# Substitutions in a minibinder against an ECF-subfamily sigma factor

The target was an RNA polymerase sigma-70 factor of the ECF subfamily.

Target sequence: MREINTDASSPPCDAIMAGVAPDQGGDAAEAFRRLFESVYDDLVRFTERRAAAAAVDDVVAETFLVAWRRWHELPADPADVRPWLFAVARHTLANSHRGRRRSRAVAVRIAAQPDQPAEDDATAVAQRVDLERAFRRLSSRDQEALALVAWDGLTPAEAARTLEISDSAFSVRLSRARRRLRQHLDSGPAEGASR

Starting binder sequence: MEFFGADDADLQIKLLMALFEALIEQAQKNTNPKDRKNAIRVLEKVFVMLYAEYDKNSPSADPEEQEQIKEIIRQFRRILKKFR

In silico complex, binder last:
């Protein structure tokens, strides 16, 4: 039986709730705290694009719990932490579709049109509507590749790590997704209307 | 089964409290009521998921570990009281 090494007189929770960074083994705890604070908003937005509103809290909570359980697996390079966390969140999202175990793409939910900026140009408004329509015509795989770079703010290398594929495989996927998006933009809604 | 790692139990508890503190910070610094409420709900979900995992995987009935969990529950309720 291994003993749990605790401070019986002052539980760690009380010290942490006081809001002061501890000095001892607390360098790791302080780094861990700062890490999650730095990525929290990004993780919520990533999840909101991919889950119904009712599920967002569950996915975010599960992602942070996995990170806590697997803290020794966190990347040493801070630049890799965001794609690592997004990979965890993506796996959590994919588990709701486990009946199709071969599917890795997670559908990107296009949010309702954002509050329209005060634009004087009807052309700019029409272009945004056309872009949303063209994006919705893409496969989940193409949508995912574009969203990781365009909306989640990942470099192609970070996106490749999030999808757990090679940099070259992601580059090909991204290039194809961009080409297909352009094709839908150039043809307008005619292809969907010909049905 | 050990809920906390044997050689890392003290550190893993500190990391869990650091996660709670990060979520509390998100709730405290957000002026948007939706984002503040979301942070509190995420904190609640983390706790519920931890408790469910412990309850499901706790056939060992280690009295010391149970007391640590009771203390964590008490601290969690105290934290939530501040946001109501």
């Amino acid at each position: 039986m291994r003993e749990i090494n605790t401070d019986a007189s002052s539980p760690p929770c009380d010290a942490i709730m006081a809001g002061v960074a501890p000095d001892q083994g607390g360098d790791a705890a302080e780094a861990f705290r700062r890490l999650f604070e730095s990525v929290y908003d990004d993780l919520v937005r990533f999840t909101e694009r991919r889950a119904a509103a009712a599920a967002v809290d569950d996915v975010v909570a599960e992602t942070f719990l996995v990170a806590w359980r697997r803290w020794h697996e966190l990347p040493a390079d801070p630049a890799d932490v965001r794609p690592w966390l997004f990979a965890v969140a993506r796996h959590t999202l994919a588990n709701s579709h486990r009946g199709r175990r071969r599917s890795r793409a997670v559908a990107v939910r296009i949010a309702a049109q954002p509050d329209q900026p005060a634009e004087d140009d009807a052309t700019a408004v029409a272009q945004r509507v056309d872009l949303e329509r063209a994006f919705r015509r893409l496969s989940s795989r193409d949508q995912e590749a574009l969203a990781l770079v365009a909306w989640d703010g990942l470099t192609p290398a970070e996106a490749a790590r999030t999808l757990e594929i090679s940099d070259s495989a992601f580059s090909v996927r991204l290039s194809r997704a961009r080409r297909r998006l352009r094709q839908h933009l150039d043809s307008g809604p005619a292809e969907g209307a010909s049905r | 089964m050990e809920f906390f790692g044997a050689d890392d139990a003290d550190l893993q508890i500190k990391l869990l409290m650091a996660l709670f503190e990060a979520l509390i910070e998100q709730a405290q610094k957000n002026t948007n009521p939706k984002d503040r409420k979301n942070a509190i709900r995420v904190l609640e979900k983390v706790f519920v998921m931890l408790y469910a995992e412990y309850d499901k995987n706790s056939p060992s009935a280690d009295p010391e570990e149970q007391e640590q969990i009771k203390e964590i529950i008490r601290q969690f309720r105290r934290i939530l009281k501040k946001f109501r």

No binder described here was made or assayed; all structures and binding effects are predictions.

## The start of helix 2

The predicted binding call for Asn38→Arg was a gain over the starting design. In binder helix 2, Asn38 had only grazed target Tyr40 and Asp57. Arginine lay against target Val44 and formed salt bridges with target Glu48 and Asp57, so its length and positive charge probably suited this acidic patch. The pose shifted, and binder Met49 lost contact with target Leu65. This candidate became the baseline.

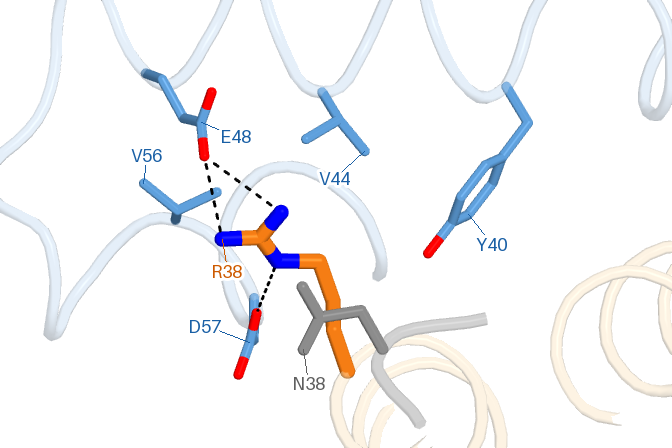
Asn38→Arg near target Val44, Glu48 and Asp57, with the old side chain in gray, the new one in orange and target residues in blue. Here and below, any dashes link polar atoms that lie close in one sampled model; some don't hold up in repeat predictions, and the text doesn't count them.

## Helix 1 and the aromatic surface

The candidate carrying Asp10→Trp, Gln12→Pro and Leu15→Ile was assessed next, and its predicted binding was weaker than the baseline's. Binder position 10 had no stable contact in either form. Pro12 kept the backbone hydrogen bond to target Trp68 but lost the glutamine's packing against target Trp68 and Trp71. In a shifted pose, Ile15 left target Ala29 and added target Phe36 and Trp68, while binder Phe4 and Asp8 came away from the tryptophans. Looser coverage of these rings may explain the loss.

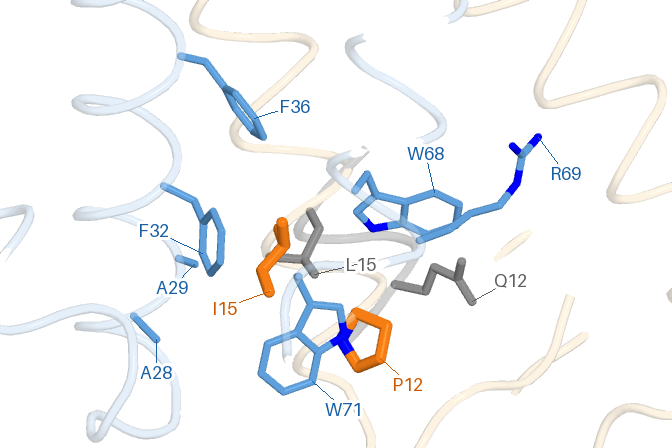
Leu15→Ile and Gln12→Pro beside target Phe32, Phe36, Trp68 and Trp71.

For Leu15→Trp, Ala39→Val and Val46→Ala, the model indicated severely impaired binding. Trp15 still met target Phe32 and Trp71, but exchanged target Ala29 for Ala28 and Leu74. Val39 settled against target Tyr40, and Ala46 contacted target Leu65 instead of Ala61. Added bulk may have caused the accompanying shift in pose, although the contacts did not account for so large a loss.

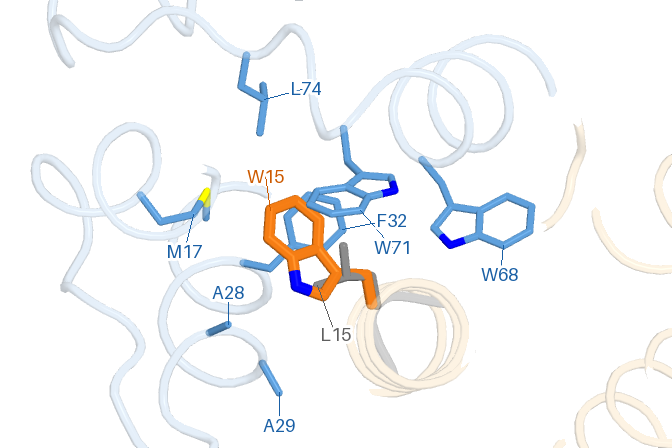
Leu15→Trp among target Ala28, Phe32, Trp71 and Leu74.

Leu15→Ala, Glu53→Lys and Gln68→Lys were flagged for a predicted affinity loss. Ala15 retained target Phe32 but no longer reached target Ala29 or Trp71. Lys53 replaced a salt bridge to target Arg69 with a pairing of like charges, whereas binder position 68, in helix 3, made no lasting contact. Both reduced nonpolar packing and repulsion were plausible causes.

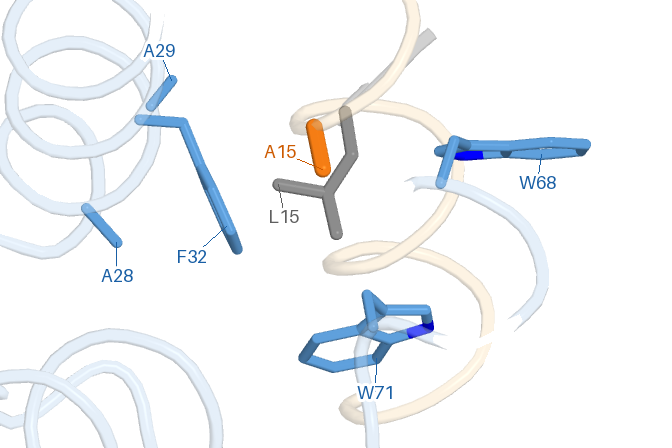
Leu15→Ala facing target Ala29, Phe32 and Trp71.

When binding was assessed for Leu16→Phe, Glu64→Asp and Glu67→Asp, the candidate was predicted to bind less strongly than the baseline. Phe16 rested on target Trp68 as leucine had, and neither helix 3 position engaged the target before or after. The contacts left this result unexplained.

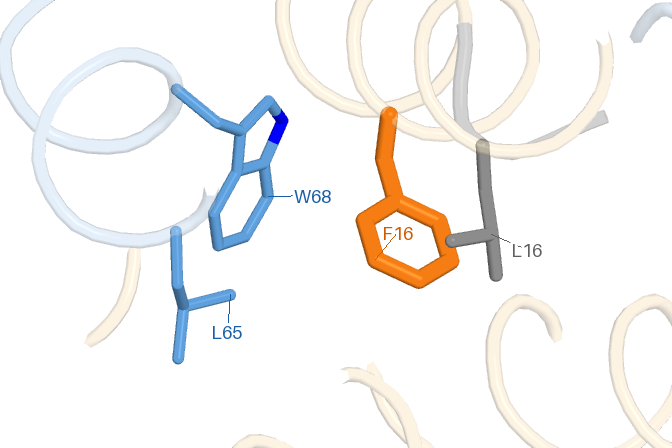
Leu16→Phe next to target Leu65 and Trp68.

With Gln12→Glu, Leu16→Lys and Leu19→Ile, the modelled binder appeared to bind about as tightly as the baseline, which was retained. Glu12 lost its contacts with target Trp68 and hydrogen-bonded to target Trp71, while Lys16 lay against both rings. Ile19 kept target Phe36 and Phe64 and added target Phe32 and Ala67. The pose shifted and binder Phe4, Asp8 and Leu11 lost their tryptophan contacts, perhaps offsetting the new packing.

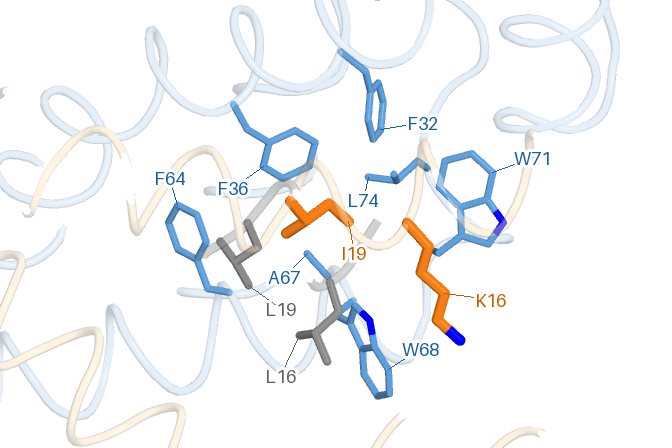
Leu19→Ile and Leu16→Lys with target Phe32, Phe36, Phe64, Trp68 and Trp71.

The computed call for Phe4→Met, Leu19→Phe and Gln26→Phe was a loss of binding. Met4 gave up the binder loop's contact with target Trp68. Phe19 still met target Phe36 and Phe64, and Phe26 still met target Tyr40, so the larger rings found no new partners. Binder Glu21 and Glu25 also lost their packing, suggesting a poorer fit of helix 1.

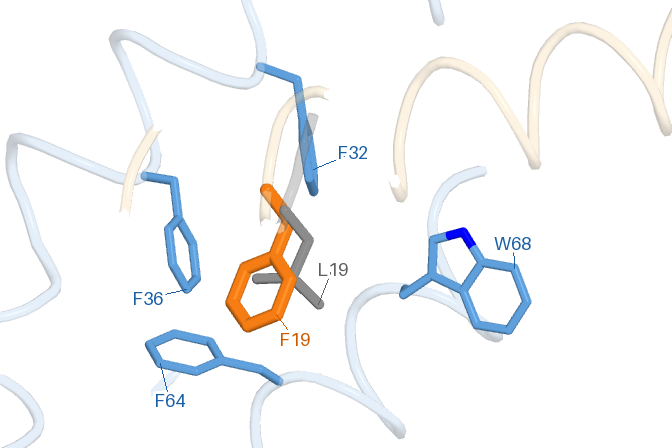
Leu19→Phe among target Phe32, Phe36, Phe64 and Trp68.

## Helix 1 and the charged rim

For the Glu21→Lys, Glu25→Ala and Lys45→Gln candidate, predicted binding was on par with the baseline's. Lys21 stayed against target Arg33 and added target Met17. Ala25 still touched target Glu37 without bringing a like charge, while Gln45 gave up the salt bridge to target Asp58. Relieved repulsion and lost attraction may have cancelled.

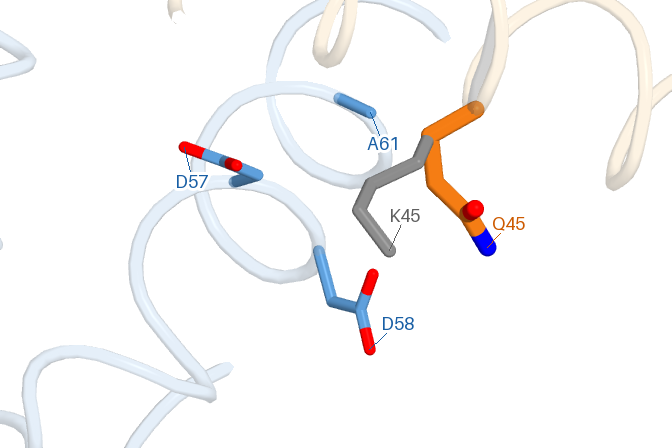
Lys45→Gln near target Asp57, Asp58 and Ala61, with the old binder superposed on the new pose.

Model output for Ala22→Gly showed essentially unaltered binding. Alanine had rested against target Arg33, whereas glycine only brushed target Arg33 and Glu37. The methyl group apparently contributed little in this baseline.

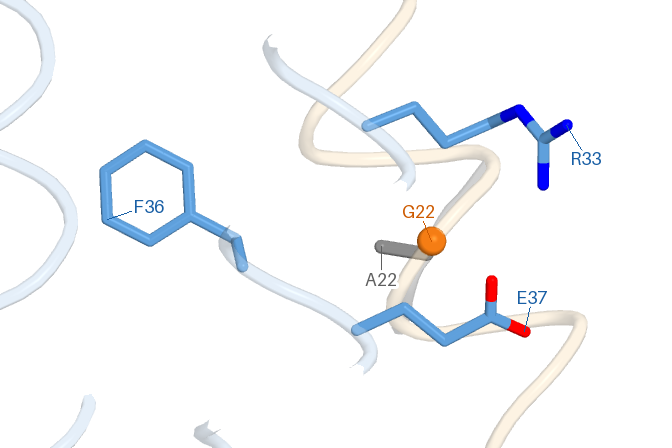
Ala22→Gly opposite target Arg33, Phe36 and Glu37.

Glu25→Ser was flagged as making little difference to predicted affinity. Serine replaced the like-charge approach to target Glu37 with a hydrogen bond, and the pose shifted. That seemingly favorable exchange brought no clear benefit, possibly because water competes for such polar contacts.

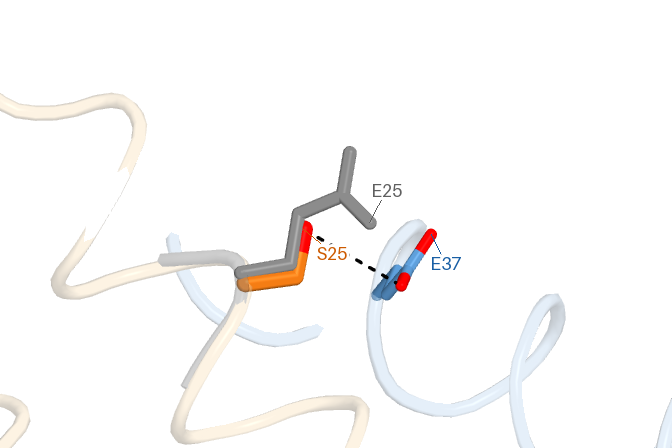
Glu25→Ser beside target Glu37, with the old binder superposed on the new pose.

Binding was next assessed for Leu15→Ala, Glu21→Ala and Ala22→Gly, and was computed to be weaker than the baseline's. Ala15 again reached only target Phe32, and binder positions 21 and 22 scarcely met target Arg33 in the shifted pose. Because Ala22→Gly alone had been neutral, the shortened position 15 was a likely contributor, though its effect was not isolated. The baseline still carried only Asn38→Arg.

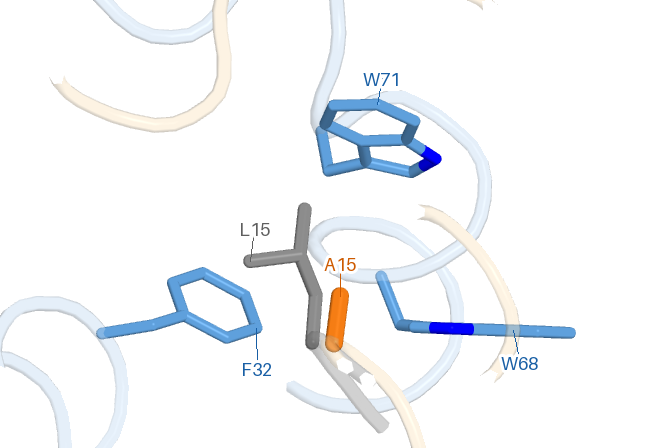
Leu15→Ala near target Phe32, Trp68 and Trp71, with the old binder superposed on the new pose.

With Glu2→Pro, Ala18→Gly and Gln26→Val, the binder was predicted to bind more tightly. Binder position 2 remained without a stable contact, and Gly18 largely withdrew from target Ala29 and Arg33. Val26 kept the glutamine's contact with target Tyr40 and added target Glu37. Binder Leu15 also gained target Ala28, and binder Ala22 gained target Phe36 and Glu37. Smaller side chains may have let helix 1 sit closer, but no single substitution could be credited. All three were carried into the new baseline.

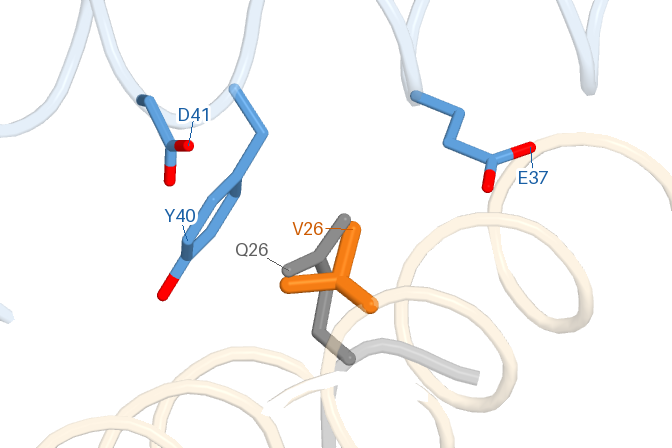
Gln26→Val beside target Glu37, Tyr40 and Asp41.

## The binding faces of helices 1 and 2

The predicted call for Gln12→Trp, Leu15→Gln and Arg38→Trp was a large loss of binding. The candidate could not be placed reliably on the target, so its contacts were unknown. It lacked both the leucine that had met target Ala28, Phe32 and Trp71 and the charge that had bridged target Glu48 and Asp57, and either loss could have mattered.

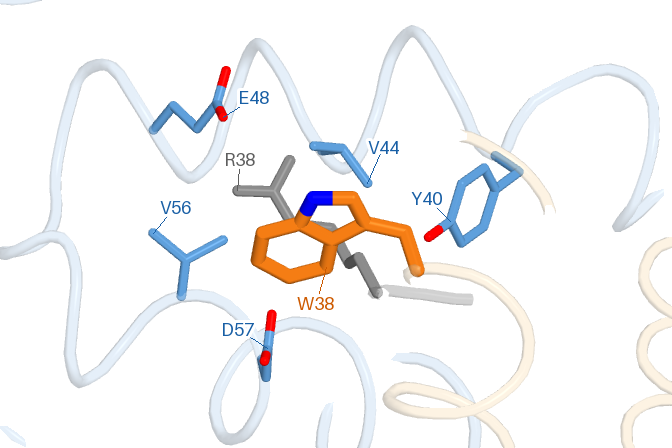
Arg38→Trp near target Val44, Glu48 and Asp57, with the candidate superposed on the earlier design's pose.

The Glu25→Tyr, Lys29→Glu and Ala39→Asn candidate had far weaker predicted binding than the baseline. In the baseline, binder Glu25 had paired with target Arg33 and binder Lys29 with target Glu37. Both salt bridges disappeared, as did that from binder Arg38 to target Asp57. A new hydrogen bond from Asn39 to target Tyr40 apparently could not compensate.

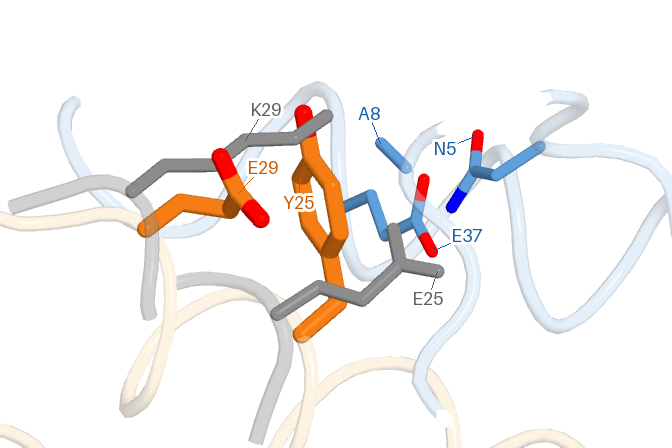
Glu25→Tyr and Lys29→Glu with target Asn5, Ala8 and Glu37, the old binder being superposed on the new pose.

For Val26→Ile, Ala39→Ile and Arg41→Phe, the model returned greatly impaired binding. Ile26 kept target Glu37 but lost target Tyr40, which Ile39 only skimmed. Phe41 lay against target Asp57 but could not replace the arginine's salt bridge. The pose shifted and binder Leu23 left target Phe64, consistent with both lost attraction and a disturbed fit.

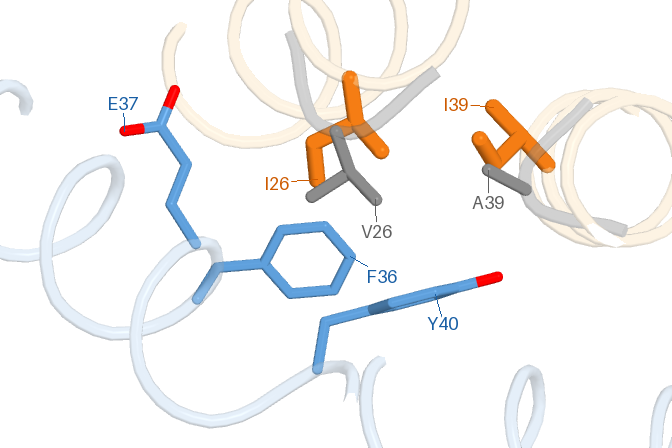
Val26→Ile and Ala39→Ile around target Phe36, Glu37 and Tyr40.

Leu19→Arg was flagged for a large predicted affinity loss. Leucine had nestled against target Phe36 and Phe64, and no dependable pose emerged with arginine. The likely cause was the cost of burying a charge on this nonpolar surface.

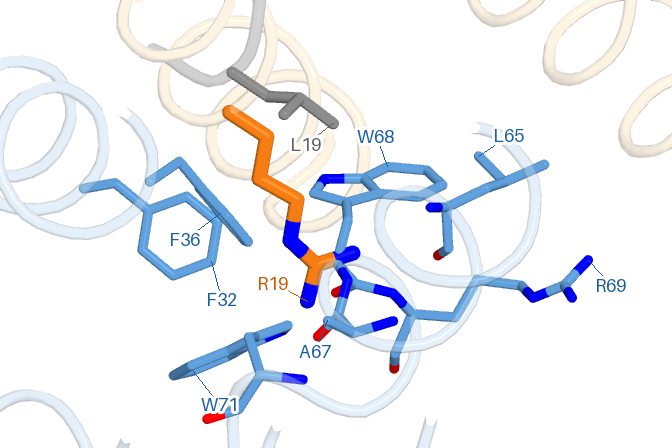
Leu19→Arg near target Phe32, Phe36 and Trp68, with the candidate superposed on the earlier design's pose.

When Arg38→Tyr was assessed, the candidate was predicted to bind far less strongly than the baseline. The binder adopted a different pose, in which Tyr38 met target Phe36, Tyr40 and Asp41 and hydrogen-bonded to the last. The salt bridges to target Glu48 and Asp57 were gone, supporting the inference that arginine had helped to position helix 2.

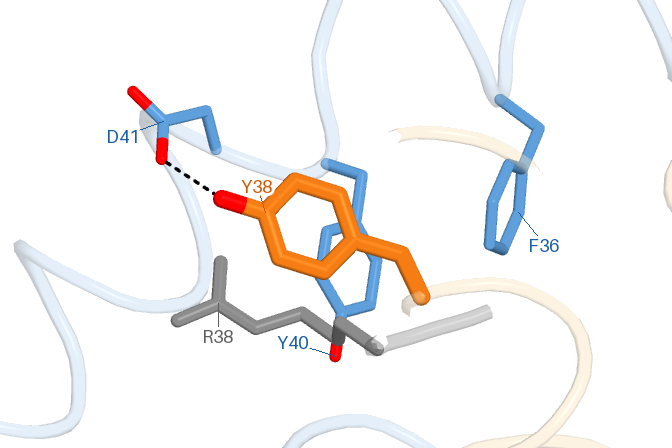
Arg38→Tyr with target Phe36, Tyr40 and Asp41, the old binder being superposed on the new pose.

## The interface as a whole

The best design combined Glu2→Pro, Ala18→Gly, Gln26→Val and Asn38→Arg. Its interface was modelled with confidence, and it was predicted to bind better than the starting design.

Final binder sequence: MPFFGADDADLQIKLLMGLFEALIEVAQKNTNPKDRKRAIRVLEKVFVMLYAEYDKNSPSADPEEQEQIKEIIRQFRRILKKFR

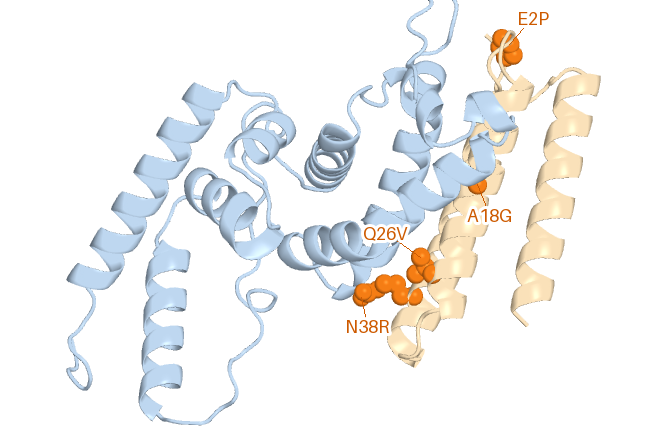
The final complex, with the target in pale blue, the binder in pale orange and side chains that differ from the start as orange spheres.

The predictions favored medium-sized aliphatic side chains at binder positions 15, 19 and 23, covering target Phe32, Phe36, Phe64 and Trp71, with binder Phe4, Gln12, Leu16 and Leu50 around target Trp68. They also favored complementary charges, most clearly binder Arg38 against target Glu48 and Asp57. Binder Lys29, Arg41 and Glu53 formed further salt bridges, and candidates lacking them fared worse, though always alongside other substitutions. Compact residues at binder positions 18 and 26 were favored in combination, while positions 21, 22, 25 and 45 tolerated some change.

The predictions argued most directly against arginine at binder position 19 and an aromatic replacement for binder Arg38. Less directly, since neither change was tried alone, they also argued against replacing binder Leu15 or enlarging binder Ala39.